Mutating a minibinder against a Macro domain-containing protein

The target was a Macro domain-containing protein.

Target sequence: MSCQIIKDKKILDTECQVIVNPVNCEGIIETQLHQDLNKIYPELEEIYKQKCEEGFITMGSIHLYKNILFFPIKETQREPTKLENLEKALKCFMRTYEALEIKSIAFPNLTHKISKELIALIPSLMLTSLNPCKALTFIYLE

Starting binder sequence: MTEKEKQEERYKLAKMALNGELSKEEIKDLIEDLKDAVTILNVDVEKGPSKNDIITLKIYKKLIKKLIKKLQ

The two are predicted to dock like this:
Amino acid sequence: MSCQIIKDKKILDTECQVIVNPVNCEGIIETQLHQDLNKIYPELEEIYKQKCEEGFITMGSIHLYKNILFFPIKETQREPTKLENLEKALKCFMRTYEALEIKSIAFPNLTHKISKELIALIPSLMLTSLNPCKALTFIYLE
Amino acid sequence: MTEKEKQEERYKLAKMALNGELSKEEIKDLIEDLKDAVTILNVDVEKGPSKNDIITLKIYKKLIKKLIKKLQ
Repeated sequence: MSCQIIKDKKILDTECQVIVNPVNCEGIIETQLHQDLNKIYPELEEIYKQKCEEGFITMGSIHLYKNILFFPIKETQREPTKLENLEKALKCFMRTYEALEIKSIAFPNLTHKISKELIALIPSLMLTSLNPCKALTFIYLE
Repeated sequence: MTEKEKQEERYKLAKMALNGELSKEEIKDLIEDLKDAVTILNVDVEKGPSKNDIITLKIYKKLIKKLIKKLQ
């Protein structure tokens, strides 16, 4: 098992090859992480919106742009994050990460703004889904 | 299986699905495999997809739409 939790470091300071950017499928920027990534890659907002319009960012798919992995977990910005949506994206990652040549990956805090009941389930889901992963996986709480 | 063999199998299964020869579960599995193939082919890291990959992506997207309608 290669999954580690990082408590005292920001995800943007990661040494990982790939950073996960959780998104909706509407092309609407709704997280601070996405806004911060857009400062690093000014074209990121346009790419995200275009890939959503073209149907490449949909539930059950993921999209790698440079070192940013668009990770769809919501259909719309107004929906809450559902555990099944996170599971679909994780399974897609597990089926595709080797072909994408991902050797290390940083996940942001996926429990943010989620009910207490679902918060308790997300670490177990991550560990179960990523257990066979050969890439180094890191979960950033901050 | 090679990527050519996987592509030929996808086209065979898609034809069978549209002819009503696959179960709903088999159609769901095919959609998942097509979405994974799109994920792998549509990578914008260094060079992006080749011209053949762009054509394949368009075909896979159309198949995904048709297969989703078939489940309804």

All structures and binding effects described here were computed, not measured.

The first candidate changed binder Asn42 to His. In the second helix, Asn42 lay against target Phe56 and His63, its backbone hydrogen-bonding to His63. Given this mutation, the variant was expected to bind about as well as its parent, the starting design. Histidine preserved those contacts and added packing and a hydrogen bond with target Lys51, apparently to little benefit. The parent was retained.

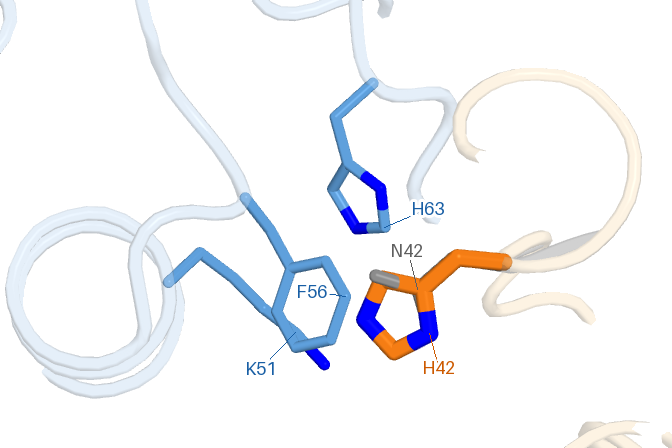
Asn42 to His beside target Lys51, Phe56 and His63, with the old side chain gray, the new one orange and target residues blue. In every panel, a dashed line is a polar contact in that particular model; the text follows the consensus of the predictions, so the two can differ.

On the same helix, binder Ile40, which rested on target Thr96 and Ala99, became His. This was expected to weaken the complex greatly, and was dropped. No reliable binding arrangement emerged, suggesting that a polar ring fitted poorly into a site suited to a branched hydrocarbon.

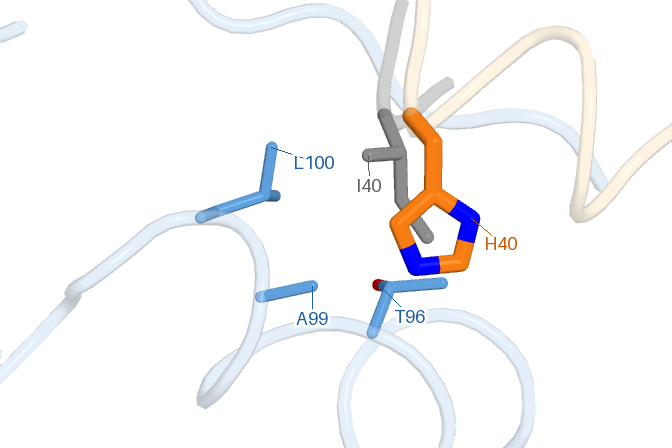
Ile40 to His, with target Thr96, Ala99 and Leu100.

Binder Lys61 to Arg altered a third-helix residue that touched target Phe56 and hydrogen-bonded to the Glu54 backbone. Predicted binding strength seemed level with the parent's, so the parent stayed. Arginine made both contacts and also leaned on Glu54, while contacts along the second helix were reshuffled. The long, positive side chains appeared interchangeable.

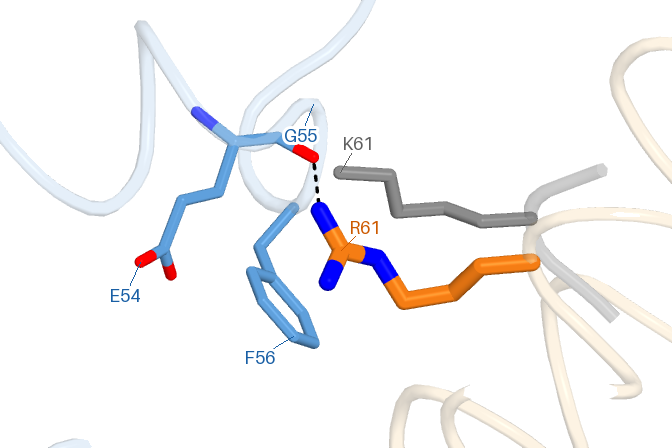
Lys61 to Arg, with target Glu54, Gly55 and Phe56.

The next candidate combined binder Asp36 to Tyr with Ile40 to Val. Asp36 had packed against target Arg95 and Thr96 and formed a salt bridge with Arg95, next to Ile40's site on Thr96 and Ala99. The computed verdict was sharply reduced binding, and both mutations were discarded. The binder could not be placed with confidence. Losing the charge pair, adding a bulky ring or underfilling the isoleucine site could each have been responsible.

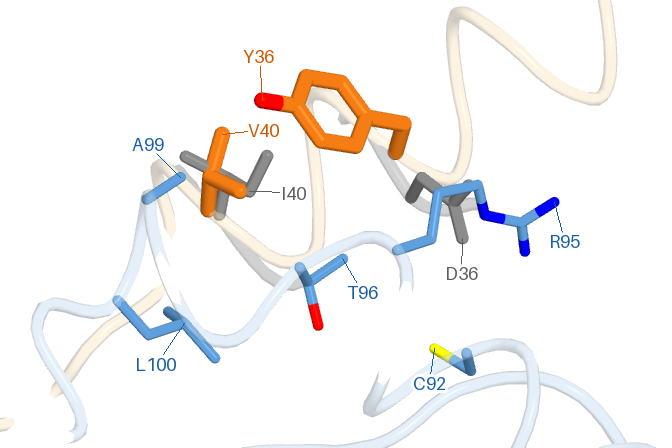
Asp36 to Tyr and Ile40 to Val, with target Arg95, Thr96 and Ala99.

Binder Glu32 to Gln and Asp36 to Glu changed both acids that paired with target Arg95. Given these mutations, the variant was expected to fall short of the parent, which was kept. Glu36 maintained its salt bridge, but neutral Gln32 left Arg95 for the target's Gly60 backbone. Farther along, binder Asp44 and Val45 lost their contacts with target Leu64. The missing charge was a plausible cause, though the longer acid might also have shifted the helix.

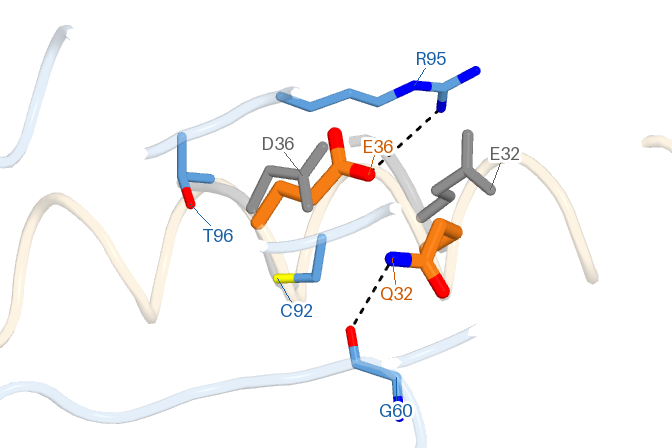
Glu32 to Gln and Asp36 to Glu, with target Gly60, Arg95 and Thr96.

Binder Lys35 to Gln came with Lys61 to Gly. Lys35 had hydrogen-bonded to the target's Met59 backbone, and Lys61 had touched target Glu54 and Phe56. The pair was expected to strengthen the complex, and this candidate became the parent. Gln35 kept the hydrogen bond and settled against target Gly60, while Gly61 made no lasting contact. A neutral amide may have suited this target loop better, but neither mutation was tested alone.

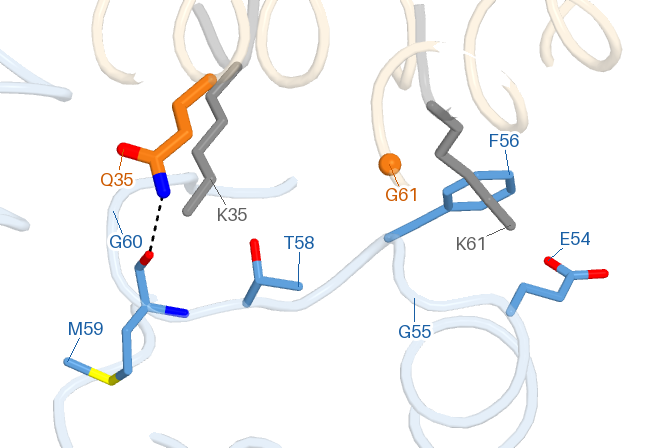
Lys35 to Gln and Lys61 to Gly, with target Glu54, Phe56, Met59 and Gly60.

Binder Glu32 to Gln was then paired with Asn42 to Phe. Glu32 formed a salt bridge with target Arg95, and Asn42 now hydrogen-bonded to target Lys51 besides contacting Phe56 and His63. Modelled binding seemed far weaker than the parent's, and the pair was set aside. Gln32 merely rested on Arg95. Phe42 packed against the same neighbors without hydrogen bonds, and binder Asp44 lost several polar links. Since histidine had been tolerated at 42, lost polarity seemed a likelier explanation than ring shape.

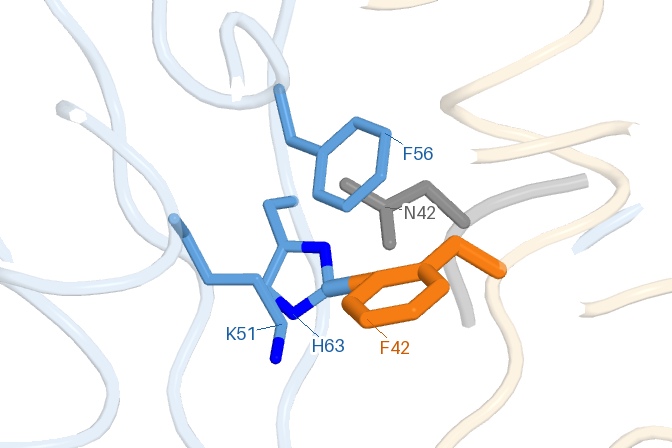
Asn42 to Phe, with target Lys51, Phe56 and His63.

Binder Val45 to Ile and Pro49 to Glu changed a residue touching target Leu64 and a loop residue with no persistent target contact. The predicted verdict was essentially unchanged binding, and the parent stood. Neither new residue engaged the target steadily, so the contact between Val45 and Leu64 appeared dispensable.

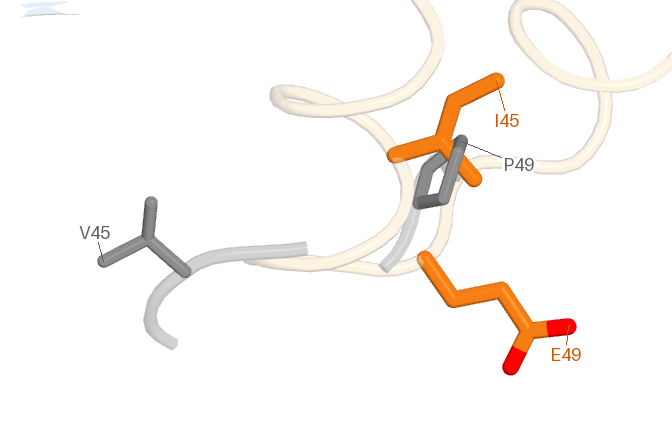
Val45 to Ile and Pro49 to Glu, with the old binder laid onto the new pose and no target residue near enough to draw.

Binder Ile40 to Phe and Asn42 to Leu replaced the residue on target Thr96 and Ala99 and the one beside target Lys51, Phe56 and His63. Given both, the variant was expected to fall far short of the parent, and was abandoned. It had no dependable pose. Phenylalanine may have crowded its site, and leucine could not supply side-chain hydrogen bonds, but their effects were inseparable.

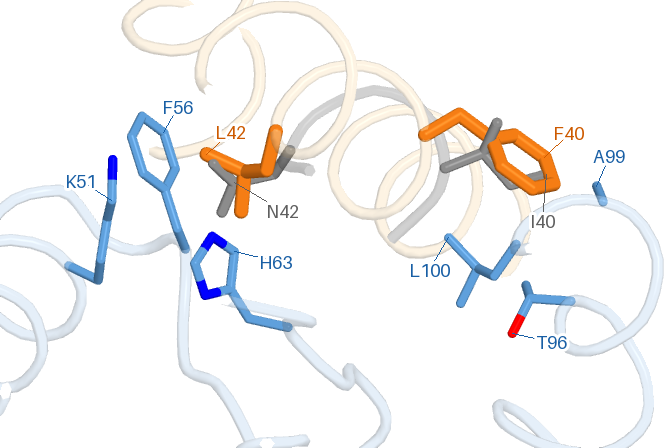
Ile40 to Phe and Asn42 to Leu, with target Lys51, Phe56, His63, Thr96 and Ala99.

Another candidate joined binder Glu32 to Gln, at the salt bridge with target Arg95, with Val45 to Phe, at the contact with target Leu64. These were expected to weaken the complex and were not kept. Gln32 hydrogen-bonded to Arg95, Phe45 only grazed target Leu100, and binder Asp44 lost its bonds to target Lys51 and His63. Every candidate carrying Gln32 had fared worse, which suggested that the charge mattered, although a second mutation always accompanied it.

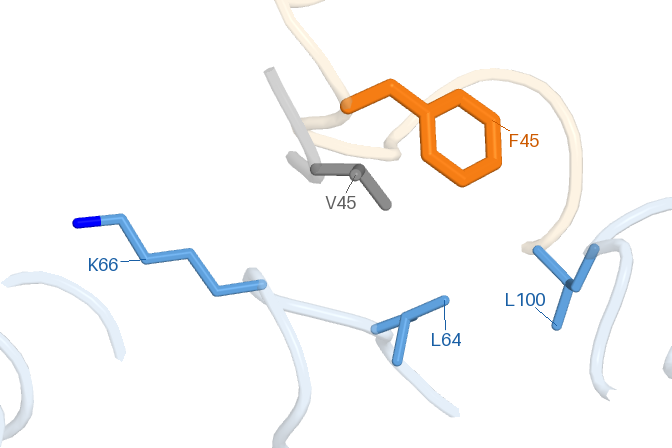
Val45 to Phe, with target Leu64, Lys66 and Leu100.

Binder Thr39 to Ala shortened a second-helix residue that packed against target Ile62, Cys92 and Thr96 and hydrogen-bonded to the Ile62 backbone. Predicted binding strength seemed higher than the parent's, and the mutation was carried forward. Alanine only brushed target Ile62 and Leu100, and some polar contacts of binder Asn42 and Asp44 disappeared. However, binder Val43 now met target Leu64 and Leu100, and binder Ile64 met target Thr58. The smaller residue, which also favors helices, probably let the binder reseat and its neighbors pack better.

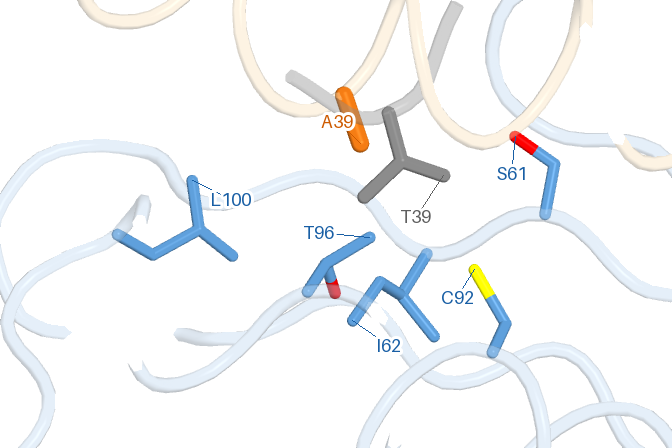
Thr39 to Ala, with target Ile62, Cys92, Thr96 and Leu100.

Binder Val43 to Ile was combined with Gly61 to Ile. Val43 lay on target Leu64 and Leu100, while Gly61 skimmed target Glu54, Gly55 and Phe56. The computed verdict was little change in binding, so the parent remained. Ile43 held only Leu100, and Ile61 reached Phe56 as binder Val38 lost it. The added bulk seemed to exchange contacts without improving the fit.

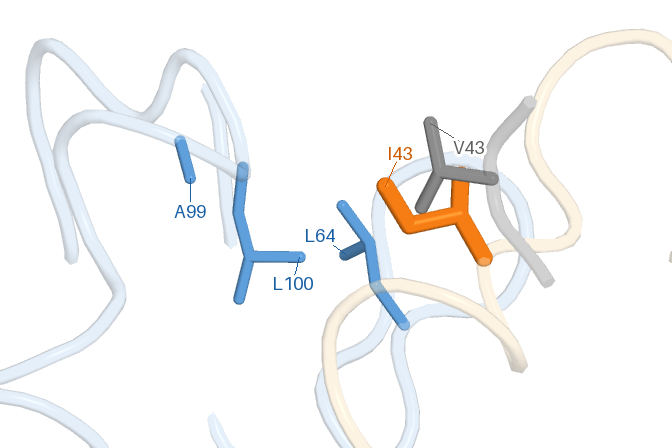
Val43 to Ile, with target Leu64, Ala99 and Leu100.

Binder Lys15 to Arg, in the first helix, came with Asp44 to Lys, in the second. Neither original residue touched the target consistently in this parent. Given these mutations, the variant was expected to surpass the parent, and it took its place. The new side chains also lacked steady contacts, though binder Asn42 gained a hydrogen bond to the target's Leu64 backbone. The contacts did not clearly explain the gain.

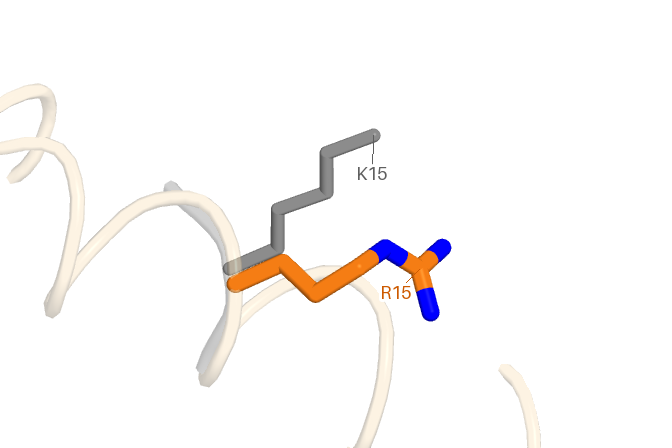
Lys15 to Arg, with no target residue near enough to draw.

Next came binder Gln35 to Tyr with Asn42 to Asp. Gln35 hydrogen-bonded to target Thr58 and the Met59 backbone and lay against Gly60 and Ser61; Asn42 contacted target His63 and the Leu64 backbone. The pair was expected to weaken the complex greatly and was rejected. Tyr35 packed on Thr58 and Ser61 without hydrogen bonds. Asp42 gained a salt bridge with target Lys51 and a hydrogen bond to His63, but lost the Leu64 bond. Binder Ile40, Ile64 and Lys65 also lost contacts, perhaps because the ring displaced the helices.

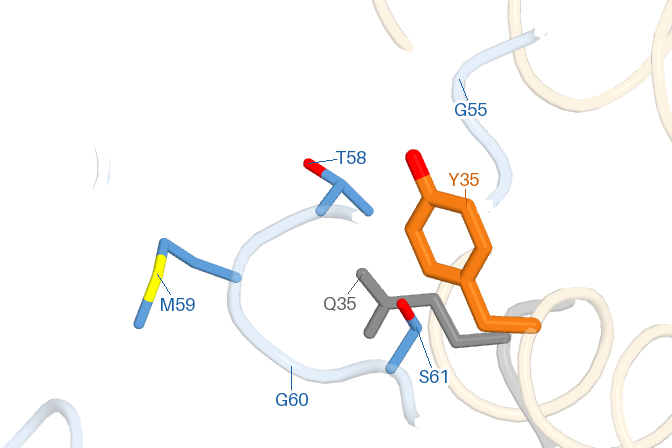
Gln35 to Tyr, with target Thr58, Met59, Gly60 and Ser61.

Binder Gln35 to Tyr, at the same target loop, was also tried with Leu57 to Phe, a third-helix position resting on target Phe56. Modelled binding seemed much weaker than the parent's, and neither mutation was kept. Phe57 still touched Phe56, but Tyr35 again lacked hydrogen bonds, and binder Ile64 and Lys65 again lost contacts. The repeated pattern implicated tyrosine without isolating it.

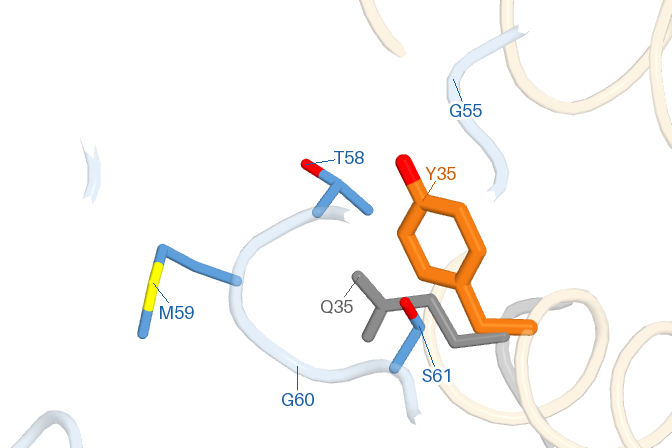
Gln35 to Tyr, with target Gly55 and Thr58 through Ser61.

Binder Gln35 to Ile and Ala39 to Trp replaced the amide bonded to target Thr58 and Met59 and the methyl group near target Ile62 and Leu100. The predicted verdict was greatly reduced binding, and the parent was retained. No credible pose was found. Isoleucine could not reproduce glutamine's hydrogen bonds, and tryptophan probably overfilled a space where alanine had outperformed threonine.

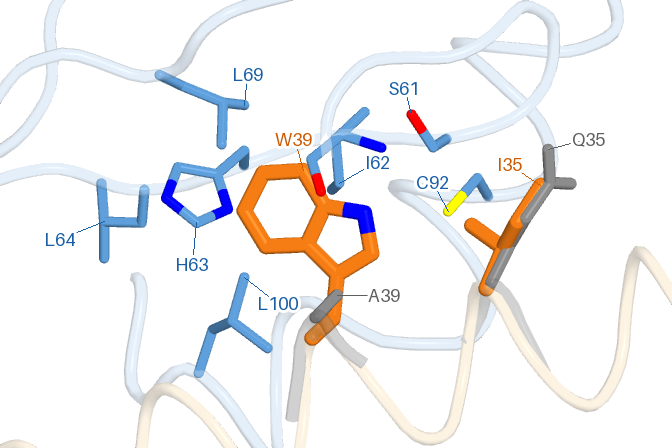
Gln35 to Ile and Ala39 to Trp, laid onto the earlier design's pose, with target Ser61, Ile62, Cys92 and Leu100.

The best design carried Lys15 to Arg, Lys35 to Gln, Thr39 to Ala, Asp44 to Lys and Lys61 to Gly. It was predicted to bind far better than the starting design, with a confidently modelled interface.

Final binder sequence: MTEKEKQEERYKLARMALNGELSKEEIKDLIEDLQDAVAILNVKVEKGPSKNDIITLKIYGKLIKKLIKKLQ

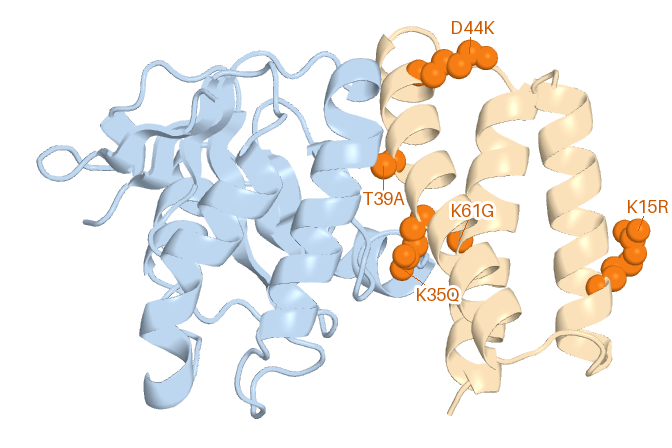
The whole final complex, with the target pale blue, the binder pale orange and side chains differing from the start as orange spheres.

Overall, the predictions favored an interface centered on the binder's second helix: acids at 32 and 36 facing target Arg95, glutamine at 35 hydrogen-bonding to target Thr58 and Met59, a small residue at 39, isoleucine at 40 on target Thr96 and Ala99, and a neutral polar residue at 42 beside target His63. Around this core, binder Val38 and Leu57 covered target Phe56, Val43 met target Leu64, and Ile64 and Ile68 met target Thr58. Binder Lys47 paired with target Glu101, and Lys65 bonded to the target's Glu53 backbone. Position 61 tolerated varied side chains. The predictions disfavored replacing Ile40 and, with less certainty because the mutations came in pairs, neutralizing Glu32, placing large rings at 35, 36 or 39, or making 42 hydrophobic.